Designing a minibinder for a bacterial putative pre-16S rRNA nuclease

The site on this putative pre-16S rRNA nuclease posed a problem of mixed chemistry. Its helices, strands and loops placed hydrophobic side chains beside amides and charges of both signs, so a binder had to cover greasy surface without depriving polar groups of partners. Every structure and every effect on binding described here was computed, not measured.

Target sequence: MRILGIDHGDKRVGLALSDPLGITAQPLATISAVEAMAKIKDVIIQYPEIALIVVGLPKNLRGEIGPQGEKVQQFMAELKTITDLKIISWDERFSTKAMERELIEAGLSREKRKSVIDKLAAAAILQNYLDSQRHAPKN

Starting binder, 76 residues: MSKEEFKKILKEILEENKEDWKEILKDFDPDDEEEAEKIFKTYFKLTFRNLMKDYGVDEKDIKKELKKFLKEILSD

Folding the sequences together gives this model.
Amino acid sequence: MRILGIDHGDKRVGLALSDPLGITAQPLATISAVEAMAKIKDVIIQYPEIALIVVGLPKNLRGEIGPQGEKVQQFMAELKTITDLKIISWDERFSTKAMERELIEAGLSREKRKSVIDKLAAAAILQNYLDSQRHAPKN
Amino acid sequence: MSKEEFKKILKEILEENKEDWKEILKDFDPDDEEEAEKIFKTYFKLTFRNLMKDYGVDEKDIKKELKKFLKEILSD
Repeated sequence: MRILGIDHGDKRVGLALSDPLGITAQPLATISAVEAMAKIKDVIIQYPEIALIVVGLPKNLRGEIGPQGEKVQQFMAELKTITDLKIISWDERFSTKAMERELIEAGLSREKRKSVIDKLAAAAILQNYLDSQRHAPKN
Repeated sequence: MSKEEFKKILKEILEENKEDWKEILKDFDPDDEEEAEKIFKTYFKLTFRNLMKDYGVDEKDIKKELKKFLKEILSD
């Protein structure tokens, strides 16, 4: 089975897909937010082995859901109208901050770090989820 | 899963992802191979570091494979 990871943004939506064994996440696509539901339906049809959707949920430093998290919750509600697959949210703060730290250490400028994060964030979120399931609760 | 089985699966995953990685890297400066290498190594660290630790695979065990893969995705 496979798991679909989603990083929702105002303008762009990042997609990631797990390998068939559910061990690693890979980036799949970065699509426009306007076309997101149609493209996600296409992905679900193309990969019928997808059994779960994991959506990144932004939270503030105190772990609270702010305006961006509310937009993600609205996105998830819309997503439930187009598929019967189980949809869960996953805290993206840990994976996103870890990625930014690695990119800073690699010496990338702020603009380049943002570009990389936009393309890889869904994969990082999904990978963090996969890692947590492999060794829960110890991870 | 054994260490050897994990290494075989890792090689298969990298090969399946090769064309996707070429596409991802096209959005970055193709003349800046150092930047592309940093992007891929960042992805690899975030994706595989914990998995390798869990299955007892050292980075040195796969270093040649990663270097070969990186060379392939940077060549058009």

Each step changed the parent sequence, the best binder up to that point. Changed residues always belong to the binder.

Step 1. Tyr43His replaced a helix 2 residue that hydrogen-bonded to the backbone of target Ala25 and packed against Pro27. Applied to this binder, the change was predicted to be detrimental. No reliable pose emerged, perhaps because this parent depended on the larger ring, and the change was dropped.

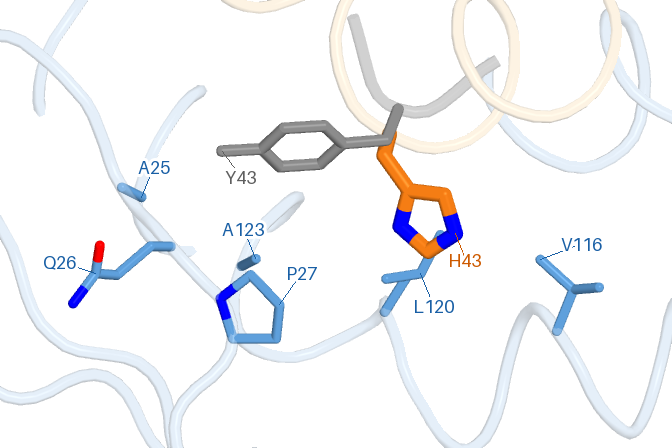
Tyr43His laid onto the parent's pose near target Ala25, Gln26 and Pro27, with the old side chain gray, the new one orange and target residues blue. Only one of the repeated predictions is pictured each time, with dashes for its possible hydrogen bonds; the text follows the consensus of the predictions, so the two can differ.

Step 2. Leu51Glu altered a helix 2 contact with target Ile23 and Arg134. Predicted binding suffered, and the complex could not be placed confidently. A carboxylate probably made a poor cover for the isoleucine, despite the nearby arginine. Leucine stayed.

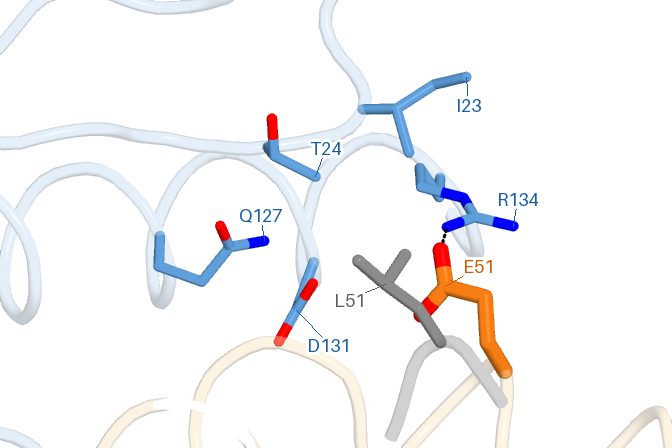
Leu51Glu near target Ile23 and Arg134.

Step 3. Ile9Tyr/Leu46Phe changed a helix 1 residue that grazed target Leu21 and Ile23, and a helix 2 residue resting on target Ala98 and Met99. Modelled engagement intensified greatly, and this became the parent sequence. Tyr9 hydrogen-bonded to target Asp19 and Thr24 and packed on Ile23, while Phe46 extended its contacts to target Ser95 and Ala124. Both rings plausibly filled unused space, though their contributions could not be separated.

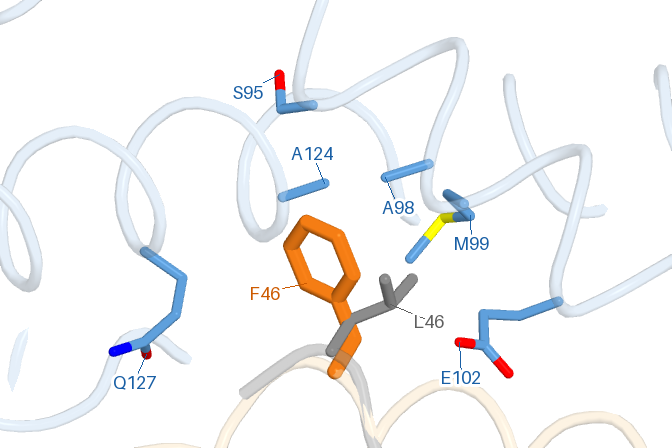
Leu46Phe with target Ser95, Ala98, Met99 and Ala124.

Step 4. Asn17Asp put a charge where a helix 1 amide had hydrogen-bonded to target Gln26. The model said this weakened the interface severely, leaving no trustworthy pose. Aspartate is costly to strip of water, which may explain why so small a change was rejected.

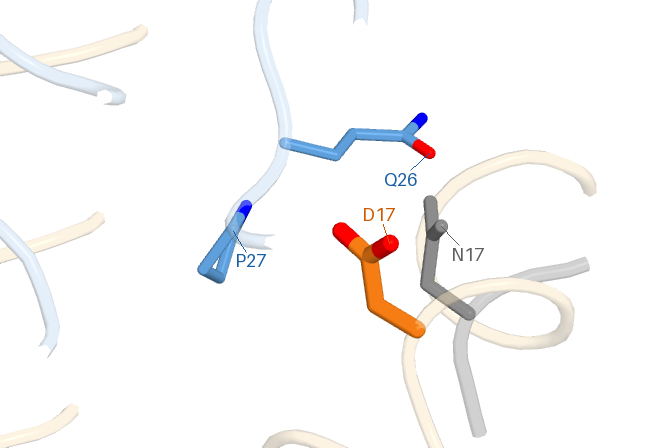
Asn17Asp beside target Gln26 and Pro27.

Step 5. The binder was altered by Phe28Tyr/Tyr43Leu/Asn50Tyr. Phe28 had lain against target Ser115, Val116 and Lys119, Tyr43 against the Ala25–Pro27 strand, and Asn50 had hydrogen-bonded to target Asp131. The predicted grip was greatly loosened, with no dependable pose, and the set was discarded. Losing polar groups at 43 and 50 may have mattered, but no single change could be blamed.

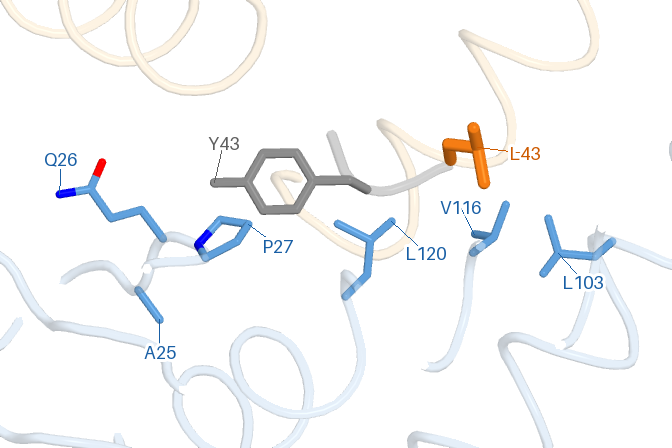
Tyr43Leu near target Ala25, Gln26 and Pro27.

Step 6. Lys45Asn removed a helix 2 salt bridge to target Glu102. The computed verdict was essentially no change. Asn45 hardly reached the glutamate, suggesting that the ion pair was worth little, as is common where water competes. The parent sequence was retained.

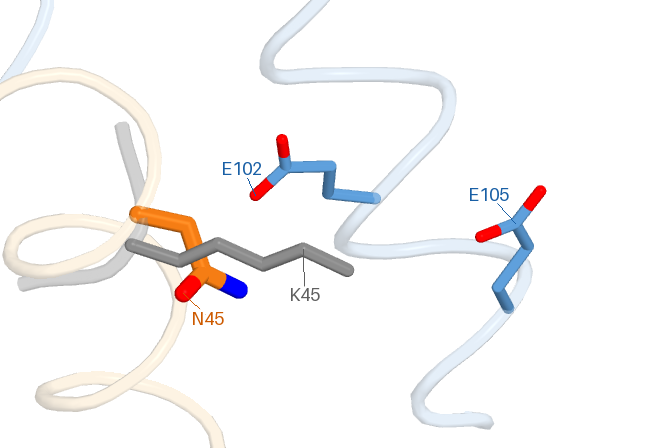
Lys45Asn with target Glu102 and Glu105.

Step 7. Thr47Ser took a methyl group from a helix 2 residue packed against target Thr24 and Gln127. It was predicted to be beneficial and was carried forward. Ser47 hydrogen-bonded to target Gln26 and Gln127, while binder Asn17 gave up its bond to Gln26. The smaller side chain probably let the hydroxyl settle between the amides.

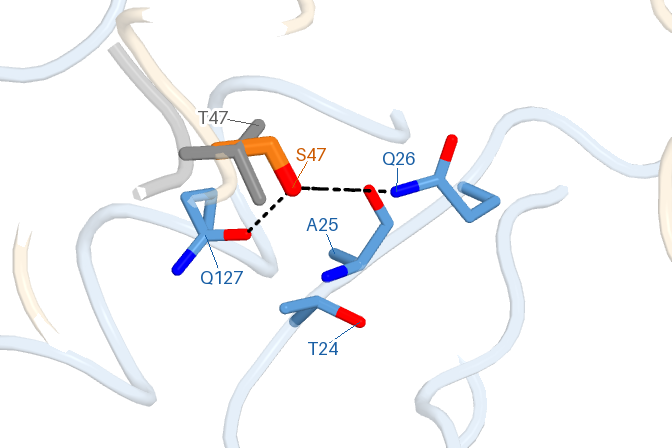
Thr47Ser with target Thr24, Gln26 and Gln127.

Step 8. Asp20Asn/Tyr43His changed a helix 1 contact with target Leu28 and revisited Tyr43, now bonded to the backbone of target Ala25 and Ala123. Predicted binding improved, and both changes were kept. Asn20 only brushed the target, whereas His43 hydrogen-bonded to target Gln26 and packed on Pro27 and Leu120. Histidine had fared poorly in step 1, so its value apparently depended on context, whether Asn20 or the intervening changes.

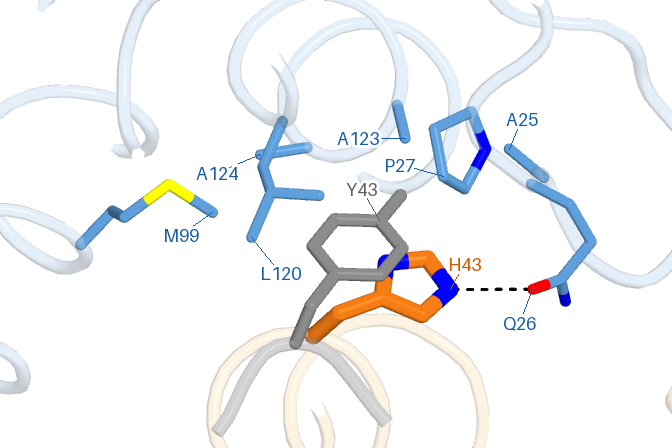
Tyr43His with target Ala25, Gln26, Pro27 and Leu120.

Step 9. Thr42Ile made a helix 2 contact with target Leu103 more hydrophobic. Modelled engagement remained about steady, so threonine stayed. Ile42 also touched target Glu102, but binder Lys38 lost packing on target Ala106 and Leu108, possibly cancelling any gain.

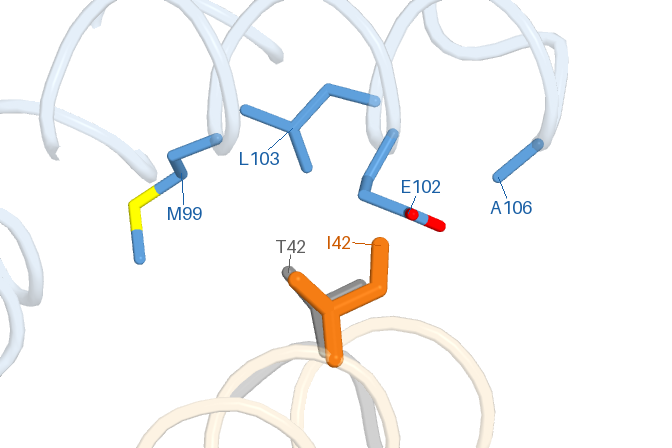
Thr42Ile with target Glu102, Leu103 and Ala106.

Step 10. Ile13Val/Asp54Glu shortened a helix 1 residue touching target Asp19 and Gln26, and lengthened the helix 2 partner of target Arg134. The model left the interface about as strong as before. Val13 retained only the glutamine contact and Glu54 preserved the salt bridge, suggesting some latitude in length. Neither was adopted.

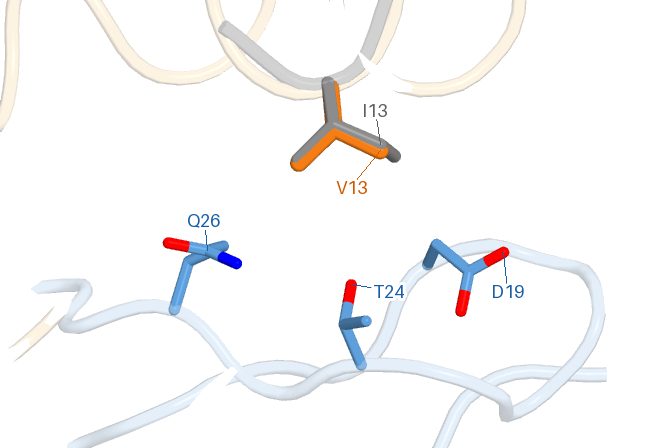
Ile13Val with target Asp19 and Gln26.

Step 11. The binder was altered by Met1Ser/Phe28Val/Leu51Val. Met1 had no stable contact, Phe28 lay on target Ser115, Val116 and Lys119, and Leu51 on target Ile23. The predicted grip was tightened, giving a new parent sequence. Ser1 stayed free, the valines kept all those partners except Lys119, and binder His43 gained a bond to the backbone of target Ala25. Smaller side chains may together have allowed closer seating.

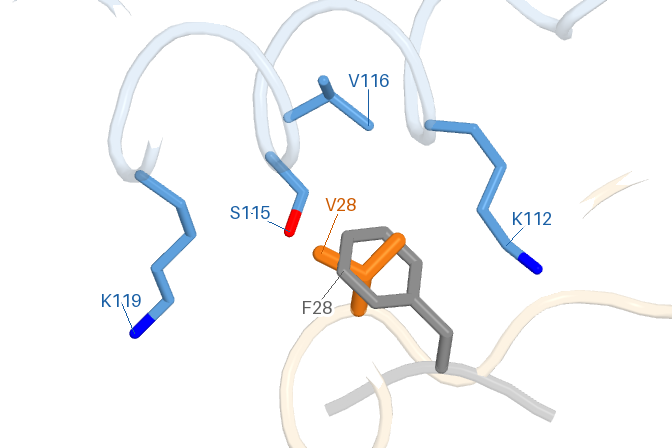
Phe28Val with target Ser115, Val116 and Lys119.

Step 12. Glu16Asp/Lys45Ile/Phe46Gln changed the salt-bridge partners of target Arg2 and Glu102 and the ring on target Ala98 and Met99. The computed verdict was impairment, and the set was dropped. Both bridges vanished, and Gln46 left the hydrophobic patch. Given step 6, losing the ring or the Arg2 bridge seemed the likelier cause.

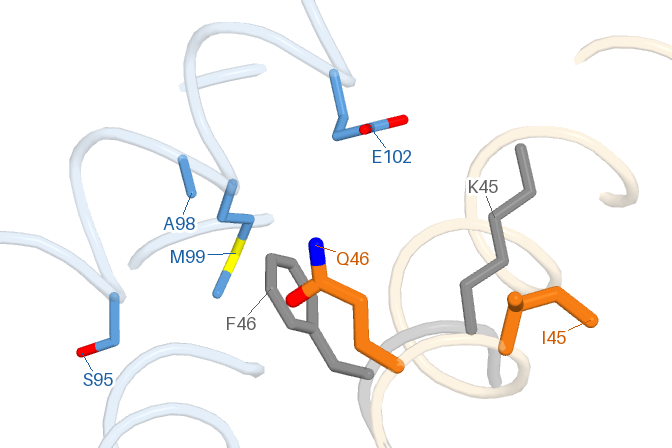
Phe46Gln and Lys45Ile with target Ala98, Met99 and Glu102.

Step 13. Tyr9His/Phe48Val changed the tyrosine bonded to target Asp19 and Thr24, and a helix 2 ring also packed on Thr24. The pair was predicted to be strongly detrimental and was rejected. His9 held target Asp19 but lost Ile23 and Thr24, Val48 lost Thr24 too, and binder Ser47 lost its bonds to target Ala25 and Gln26. Uncovering this loop probably unsettled the neighbouring strand contacts.

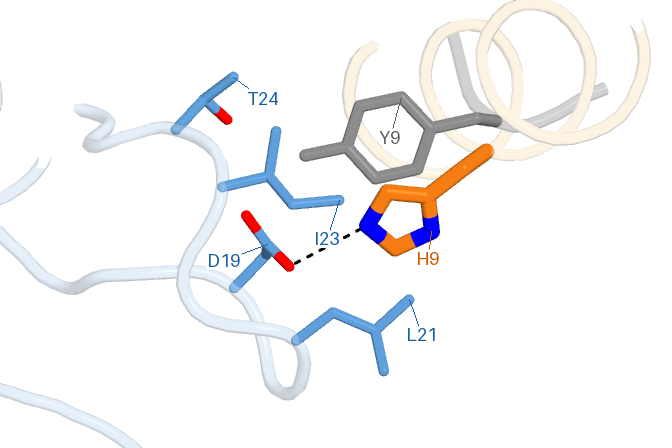
Tyr9His with target Asp19, Leu21, Ile23 and Thr24.

Step 14. His43Lys replaced the ring that bonded to target Ala25 and Gln26 and packed on Pro27. Predicted binding suffered badly, so histidine stayed. Lys43 kept the backbone bond and touched target Leu120 but lost Gln26 and Pro27, and binder Ser47 lost bonds to both target glutamines. A flexible, charged chain seemed unable to support this polar network.

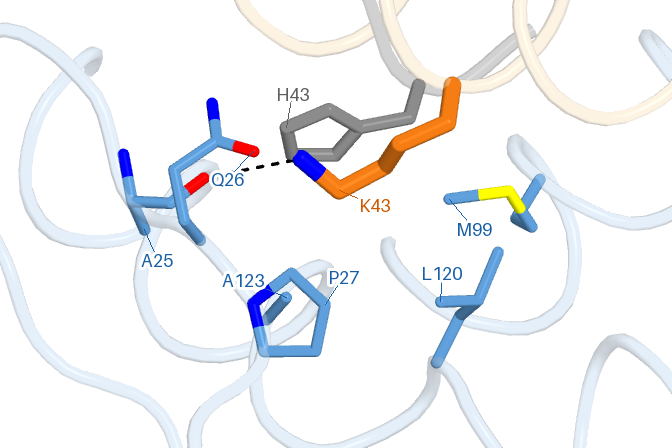
His43Lys with target Ala25, Gln26, Pro27 and Leu120.

Step 15. Asn20Phe/Lys45Tyr changed a residue skimming target Pro27 and Leu28, and the partner of target Glu102. Modelled engagement faded, and neither change was kept. Tyr45 found no steady partner. Phe20 packed on target Pro27, Leu28 and Ala29, but binder Trp21 and Ile24 lost Pro27, so the new ring may merely have displaced existing packing.

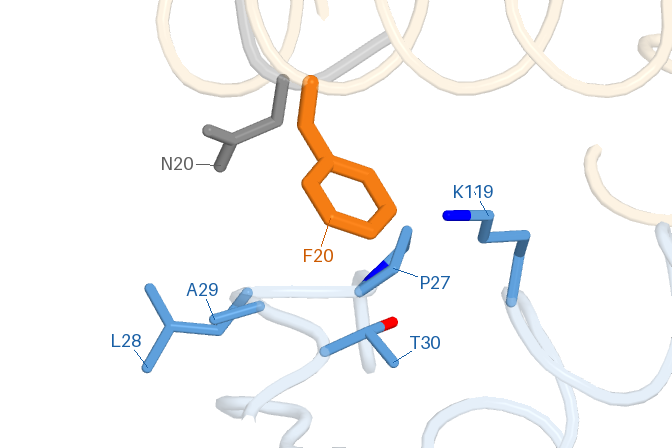
Asn20Phe with target Pro27, Leu28 and Ala29.

Step 16. Asp31Ser/Thr42Asn changed a loop residue salt-bridged to target Lys112 and the contact with target Leu103. The model said binding was roughly unaffected, and the parent sequence stood. Ser31 lost the bridge, while Asn42 kept Leu103 and hydrogen-bonded to target Glu102, which lost its bridge to binder Lys45. These polar exchanges may have balanced out.

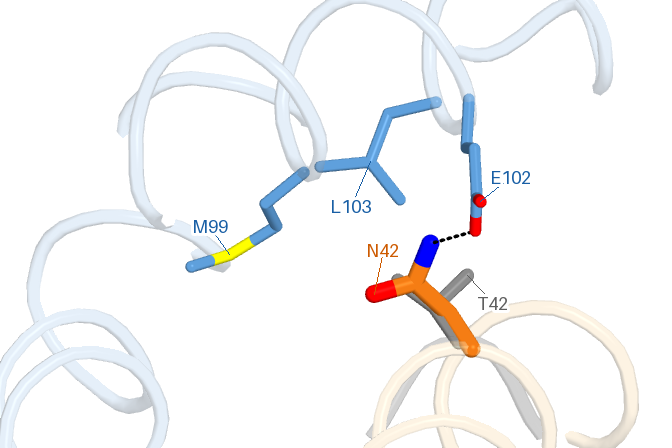
Thr42Asn with target Glu102 and Leu103.

Step 17. The binder was altered by Phe48Leu/Asp54Trp, at the ring on target Thr24 and the salt bridge to target Arg134. Its predicted grip was loosened, and the pair was discarded. Leu48 scarcely reached the threonine, Trp54 packed on target Arg134 and His135, and binder Ser47 lost several hydrogen bonds. The resemblance to step 13 cast suspicion on losing Phe48, without isolating it.

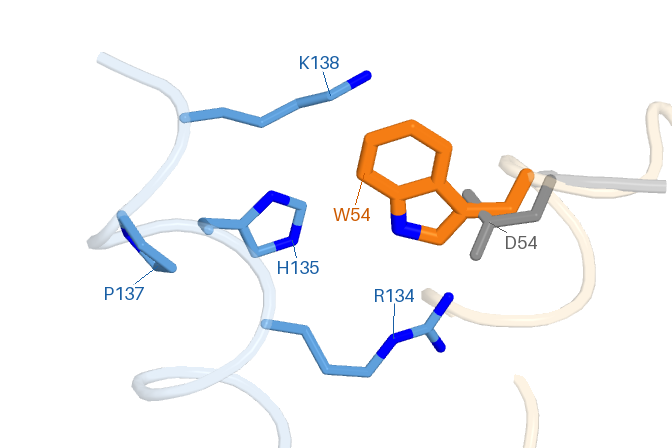
Asp54Trp with target Arg134 and His135.

Step 18. Ile13Val/Asp29Leu/Thr42Lys changed the contact with target Asp19 and Gln26, a loop residue with a backbone hydrogen bond to target Lys112, and the contact with target Leu103. The computed verdict was impairment, so the parent sequence remained. Val13 again lost Asp19, Leu29 made no lasting contact, and Lys42 traded Leu103 for salt bridges to target Glu102 and Glu105. Since Val13 had been tolerated in step 10, the other changes were likelier culprits.

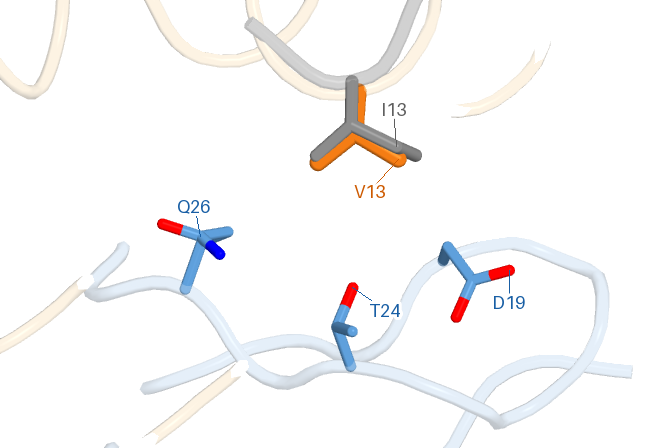
Ile13Val with target Asp19, Thr24 and Gln26.

The best design came from step 11 and carried Met1Ser/Ile9Tyr/Asp20Asn/Phe28Val/Tyr43His/Leu46Phe/Thr47Ser/Leu51Val. It had a confidently modelled interface and was predicted to bind far better than the starting binder.

Final binder: SSKEEFKKYLKEILEENKENWKEILKDVDPDDEEEAEKIFKTHFKFSFRNVMKDYGVDEKDIKKELKKFLKEILSD

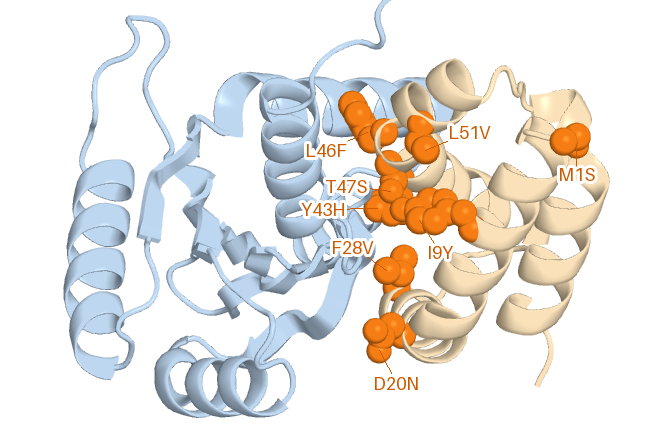
The final complex, with the target pale blue, the binder pale orange and side chains that differ from the start as orange spheres.

The predictions favored a polar core flanked by aromatic packing. At the core, a small hydroxyl at binder position 47 and, in the later background, histidine at 43 engaged target Ala25 and Gln26, with Ser47 also reaching target Gln127. Around them, the preferred designs had a hydrogen-bonding tyrosine at 9 for target Asp19 and Thr24, phenylalanine at 48 for Thr24, and phenylalanine at 46 for target Ala98 and Met99, although these rings were only tested alongside other changes. Modest hydrophobic side chains sufficed at 28 and 51, against target Val116 and Ile23.

Binder position 42 tolerated side chains that kept contact with target Leu103. The salt bridges from 31 and 45 appeared dispensable, while the better designs retained acids at 16 and 54 for target Arg2 and Arg134. The predictions argued against carboxylates at 17 and 51, lysine at 43, and combinations that gained contacts at the expense of the Ser47 network or established hydrophobic packing.